# Side chains at the interface between a minibinder and a PRC-barrel protein

The target was a PRC-barrel domain-containing protein from *Deinococcus*.

Target sequence: MTPAPPRPGGLRLRVTAVLGLRLTRSVFRIGQVTGLVYDHALHRVTHLRVTLAGGEGSLAVPLSSVDFQALNRDELRLRTWPRAPQTPGDGLPLDGLMVKADEGDGVAFVHDAWFEPGSGDITSYELGALPRRASRTGTVSVPAQVLECRDGHLFAPRLLIARLTAVLAGGLGAPALP

Starting binder sequence: MTDKELERKFRRFLRENGADDLSPARRVALVFRLAKEQNLSDDEFEHLFERALDGRFALEEEQ

Predicted structure:
Amino acid sequence: MTPAPPRPGGLRLRVTAVLGLRLTRSVFRIGQVTGLVYDHALHRVTHLRVTLAGGEGSLAVPLSSVDFQALNRDELRLRTWPRAPQTPGDGLPLDGLMVKADEGDGVAFVHDAWFEPGSGDITSYELGALPRRASRTGTVSVPAQVLECRDGHLFAPRLLIARLTAVLAGGLGAPALP
Amino acid sequence: MTDKELERKFRRFLRENGADDLSPARRVALVFRLAKEQNLSDDEFEHLFERALDGRFALEEEQ
């Protein structure tokens, strides 16, 4: 199952399509999306990391405060004021996360992911053999549920290791995995 | 509310949250919180947002 089915009225977004968008309220620009904050154990995006106008730091804005239904290509709009101060800024970027084997070094790197902005649920990861910045080869799409998150790292089960490694080393881009 | 009342409320929030060492990001987070609690208009939010980035009204009343 490559993508999860969308929820009713659902929208799926690639993480890289959200990076770089401006966050606004009415005509006022709050900042620019420079990252996402993750709960890796749940395969979920929780916040947008927004670098404030003027470059004086960043703020984590929960997805629930953002109107993704009115998305245009350069802009996201703040729908409601967040209820609480945005304290967690600790998420690592999803780009560059290593997928590891249980007992070995990394077998793949995350290049991108697809998520549902209403829930934050990540439905799939796009994996490459090298970090995105070092690689021009294709990726393989893996449903998020087949990876396990432990200690801030993603792990591929043994069943997938040989197939994932072969697909990525072959550069075929066509997943043969579950 | 007036700009004076708005700034007075925000300065109280800053004091209640340890304003002396707040970064611009922390001050802006408090502007969002105040906007929610006081149901601020977009113009009121914009006013406080710009002041929170600069820190100017914190200099007039705070330490």

All structures were computed, and every verdict on binding is a prediction drawn from a modeled interface, not a measurement.

## The hydrophobic face and its edges

The first mutant, D42L, was predicted to be harmful. In the parent sequence, D42 on binder helix 3 lay against target R25 and S26 and formed a salt bridge with R25. Leucine has no charge to offer the arginine, which may be why the mutant could not be placed reliably on the target.

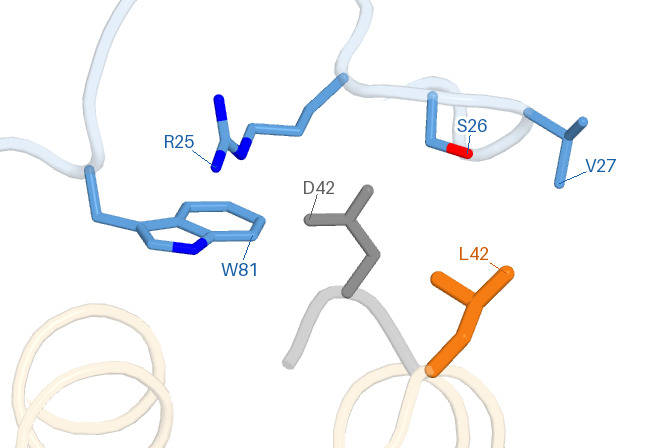
D42L near target R25 and S26, with the old side chain gray, the new one orange and target residues blue. Only one of the repeated predictions is pictured each time, with dashes for its possible hydrogen bonds; the description keeps to bonds found in a majority of the models.

F49H was also predicted to be harmful. Binder F49, on helix 3, had rested on a hydrophobic patch formed by target F28, I30 and L52. With histidine the binding mode became uncertain, suggesting that a smaller, more polar ring covered this patch poorly.

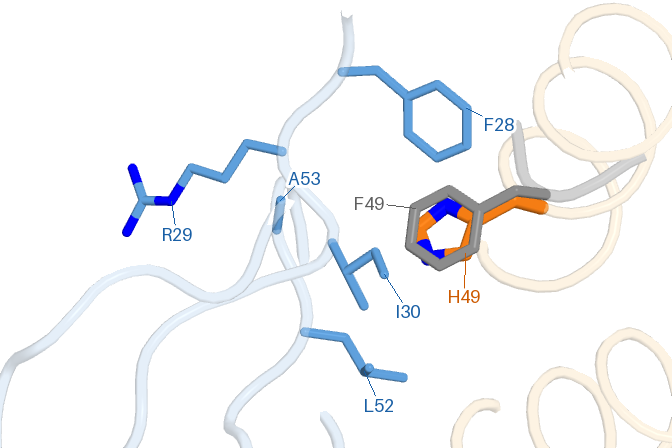
F49H beside target F28, I30 and L52.

For F32K, the prediction was harmful. From binder helix 2, F32 had reached target I30, L59, L78, W81 and P82. No dependable complex emerged with lysine, probably because its charge would be costly to bury among these nonpolar side chains.

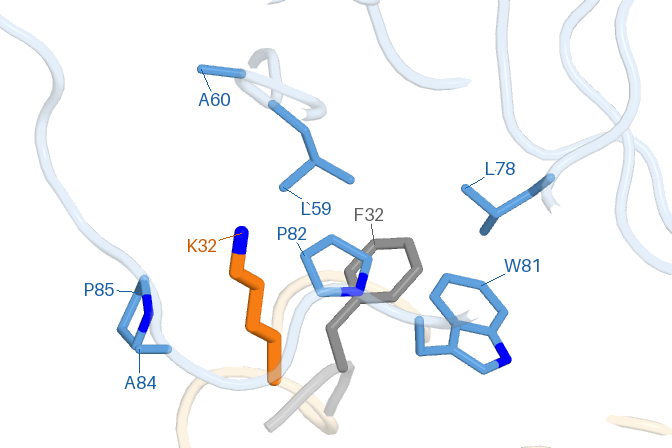
F32K among target L59, L78, W81 and P82.

D42H was predicted to be harmful, and its placement was unresolved. Histidine is polar but, like leucine, lacks the negative charge that paired with target R25. Together, the two mutants suggested that the salt bridge mattered.

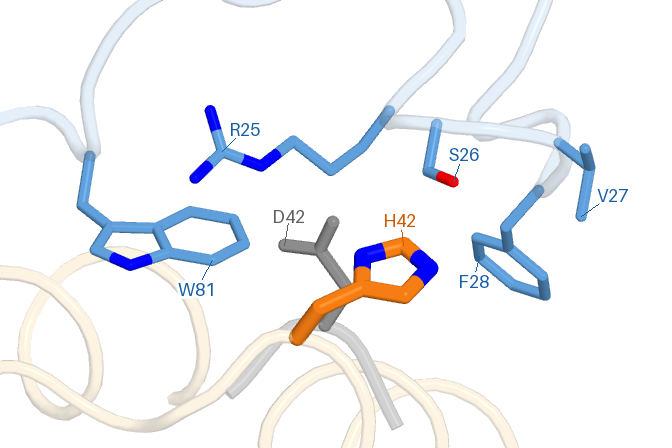
D42H, overlaid on the earlier design's pose, near target R25 and S26.

The F45M mutation came out as harmful in the prediction. Binder F45, on helix 3, had touched two aromatic residues, target F28 and W81. Methionine is hydrophobic too, yet gave no trustworthy arrangement, so the flat, rigid ring may have been important.

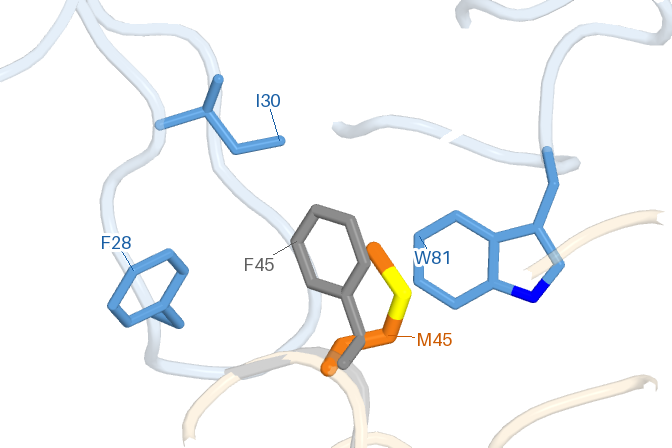
F45M, superimposed on the earlier design's pose, with target F28, I30 and W81.

A25L was predicted to be harmful. Binder A25, on helix 2, had only grazed target L52, E56, S58 and L59. The leucine mutant had no well-defined position on the target, perhaps because the space was too tight for a branched side chain.

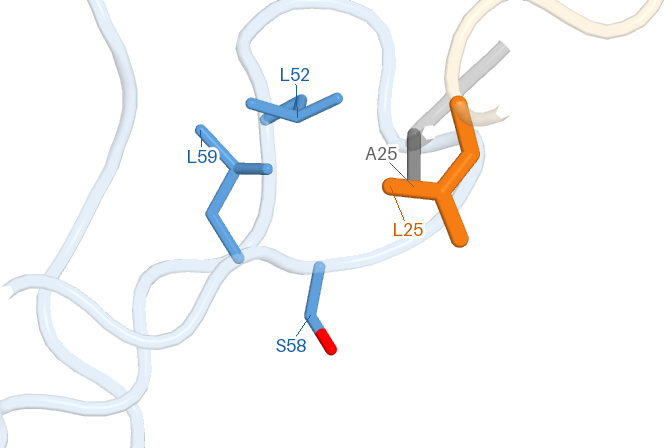
A25L facing target L52, S58 and L59.

A harmful effect was predicted for L53F. On binder helix 3, L53 had made a simple hydrophobic contact with target L52. Phenylalanine left the docking in doubt; its bulkier ring may have fitted less well.

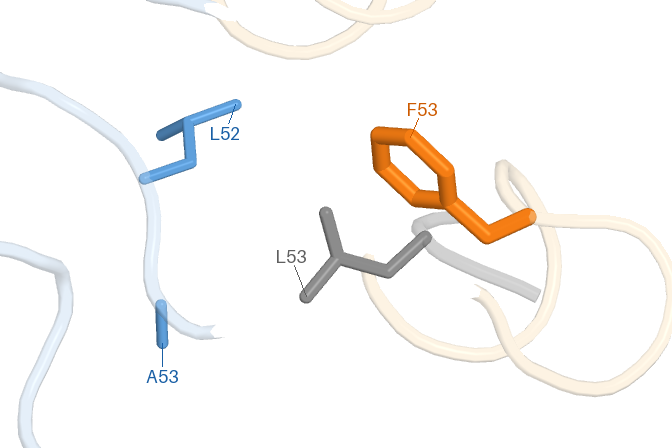
L53F, laid onto the earlier design's pose, beside target L52 and A53.

F49Y was predicted to be helpful, and this mutant became the parent sequence. Binder Y49 kept the contacts with target F28, I30 and L52, added one with A53, and hydrogen-bonded to the backbones of I30 and A53. Unlike histidine, tyrosine preserves the six-membered ring while adding a polar tip, a likely reason for the gain. Elsewhere, binder F32 gained contact with target P85, and binder P24 drew back from target E56.

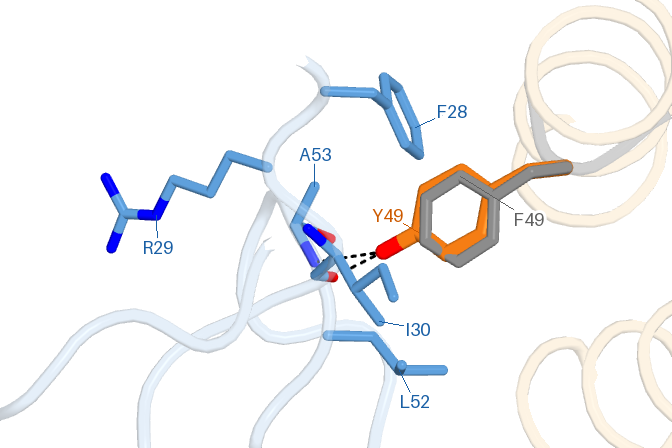
F49Y with target F28, I30, L52 and A53.

## The target's loops and the surface around its F28

K36R was predicted to be harmful. Binder K36, on helix 2, had leaned on target W81 and R83 in a loop. Arginine kept both contacts and added a hydrogen bond to the W81 backbone, but brought its positive charge close to that of R83. Repulsion may have offset the new bond.

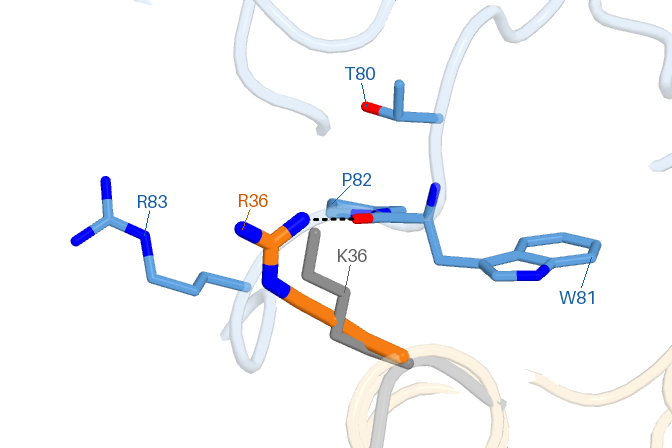
K36R beside target W81, P82 and R83.

The prediction for P24T was strongly harmful. Binder P24, on helix 2, had merely brushed target E56, yet the threonine mutant could not be positioned with confidence. So light a contact does not explain the result; proline's rigidity may have helped shape the binder itself.

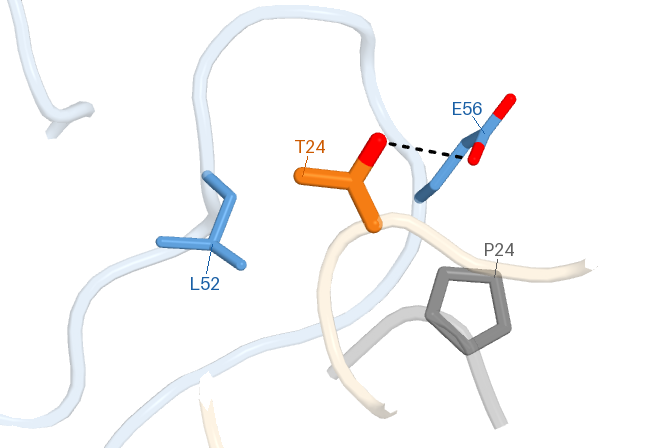
P24T near target L52 and E56.

A29Y and F45Y, made together, were predicted to be very harmful. Binder A29, on helix 2, had touched target P85, while binder F45 now lay against target F28, I30 and W81. No reliable complex was obtained. Either added bulk at 29 or a hydroxyl in the nonpolar surroundings of 45 could have been responsible, as neither mutation was tested alone.

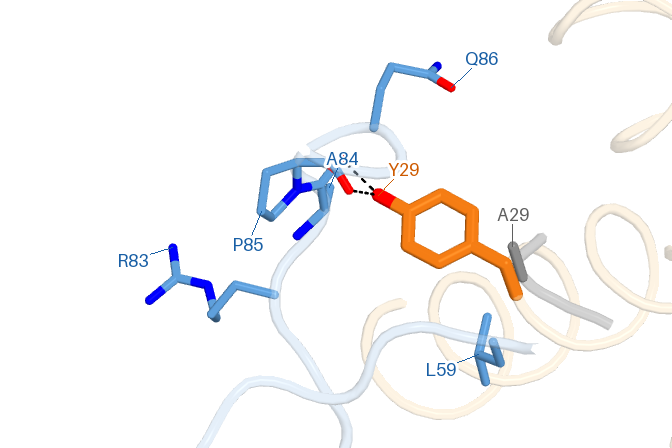
A29Y near target L59, R83, A84 and P85.

E46Q was predicted to be helpful and joined F49Y in the parent sequence. On binder helix 3, glutamate and glutamine both rested against target F28, so the contacts did not explain the gain. One possibility is that a neutral amide was easier than a charged carboxylate to hold beside the ring.

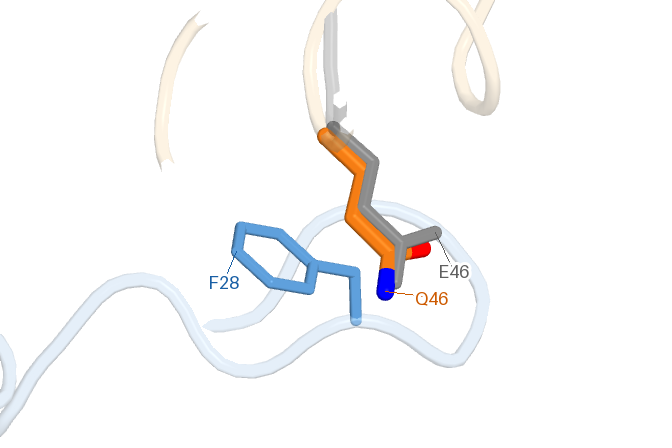
E46Q next to target F28.

For the double mutant carrying A35K and E50A, the predicted effect was severely harmful. Binder A35, on helix 2, had sat against target W81, and binder E50, on helix 3, had only skimmed target F28. The mutant's binding mode was unclear. Lysine may have crowded the tryptophan, but the loss of the glutamate could also have contributed.

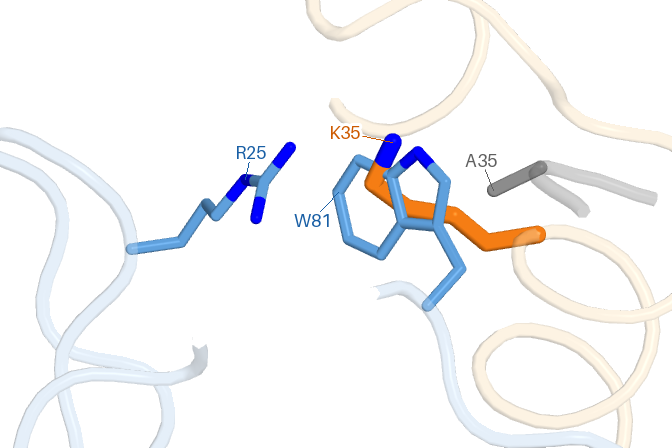
A35K, overlaid on the earlier design's pose, near target R25 and W81.

K36R, tried again with Q46 now in the parent sequence, was predicted to be very harmful. As before, arginine kept lysine's contacts with target W81 and R83, bonded to the W81 backbone, and approached the positive charge of R83. Binder F32 also picked up target L78. These contacts did not account for the larger penalty.

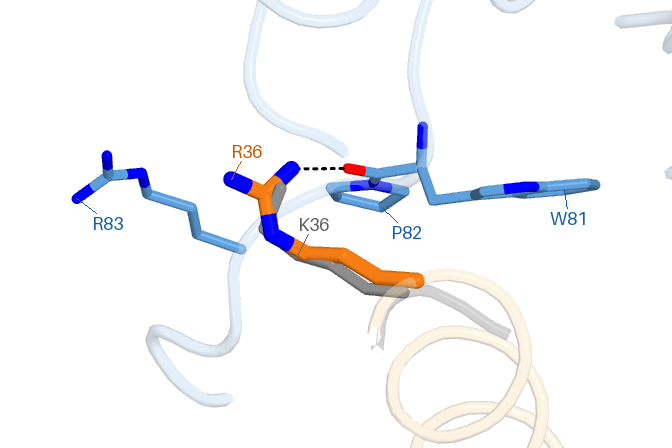
K36R with target W81, P82 and R83.

The combination of A29W and K36R was predicted to be helpful, and both mutations entered the parent sequence. Where binder A29 had only lightly met target L59 and P85, tryptophan spread across L59, A60, P82, R83, A84 and P85. Binder R36 now hydrogen-bonded to the backbones of target W81 and P82, though it remained near R83. Binder F32 traded target I30 for L78, binder A25 lost contact with target G57, and binder Y49 lost its bond to the target A53 backbone.

This mutant differed from the preceding one only by A29W, so tryptophan made the difference when R36 was present, probably by covering much more of the loop. Whether R36 added anything remained unknown, because A29W was never tried alone.

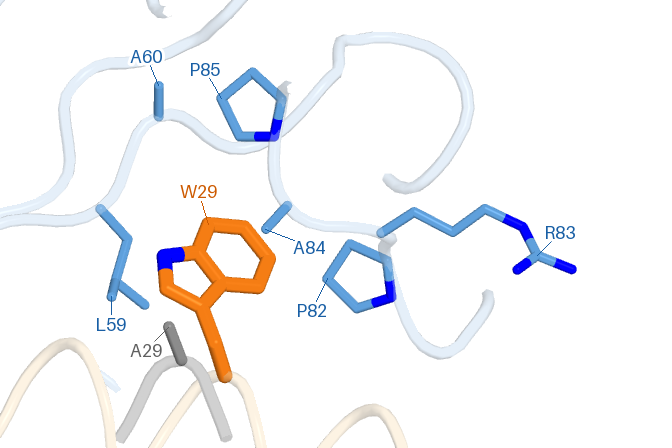
A29W against target L59, A60 and the stretch from P82 to P85.

Pairing P24L with V28M was predicted to be harmful, so the parent sequence stayed as it was. Binder L24 made fuller contact with target L52 and E56 than proline had. However, V28 on binder helix 2 had touched both target L52 and L59, whereas methionine kept only L59, and binder Y49 lost L52 as well. Poorer packing around L52 or the loss of proline may have been the cause; the two mutations could not be separated.

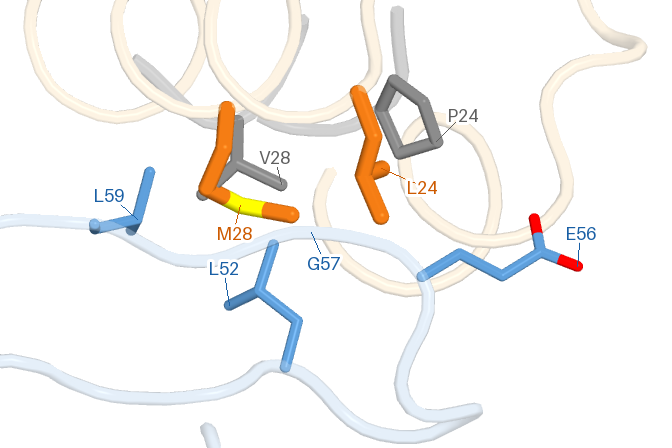
V28M and P24L near target L52, E56 and L59.

## The whole interface

The best design carried A29W, K36R, E46Q and F49Y. Its predicted binding was far better than that of the starting sequence, and its interface was modeled with confidence.

Final binder sequence: MTDKELERKFRRFLRENGADDLSPARRVWLVFRLAREQNLSDDEFQHLYERALDGRFALEEEQ

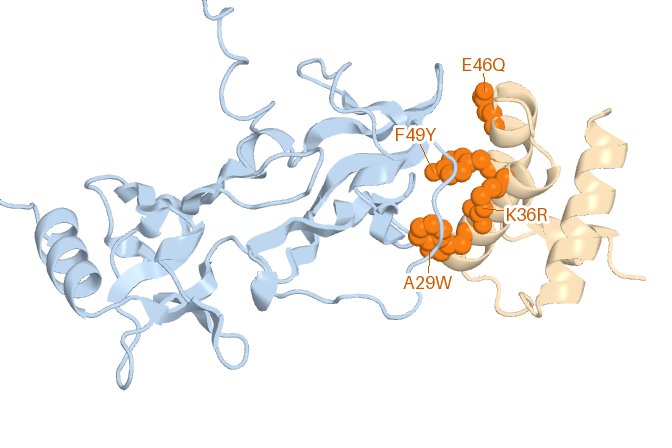
The final complex, with the target pale blue, the binder pale orange and the side chains that differ from the start as orange spheres.

The predictions favored an aromatic core on the binder: F32 among target L59, L78, W81 and P82, F45 against target F28, I30 and W81, and W29 along the target loop from P82 to P85. At binder position 49, they preferred tyrosine, which covered target F28, I30 and L52 while bonding to the I30 backbone. Around this core, they favored a negative charge at binder position 42 for target R25 and a neutral glutamine at 46 beside target F28. Binder P24, A25 and L53 were best left alone, and V28 and A35 supplied compact hydrophobic contacts, although those two were changed only in double mutants.

The predictions argued against lysine at binder position 32, methionine at 45, histidine at 49, loss of the charge at 42, and extra bulk at 25 or 53. Arginine at 36, close to target R83, appeared in a favored design only alongside W29.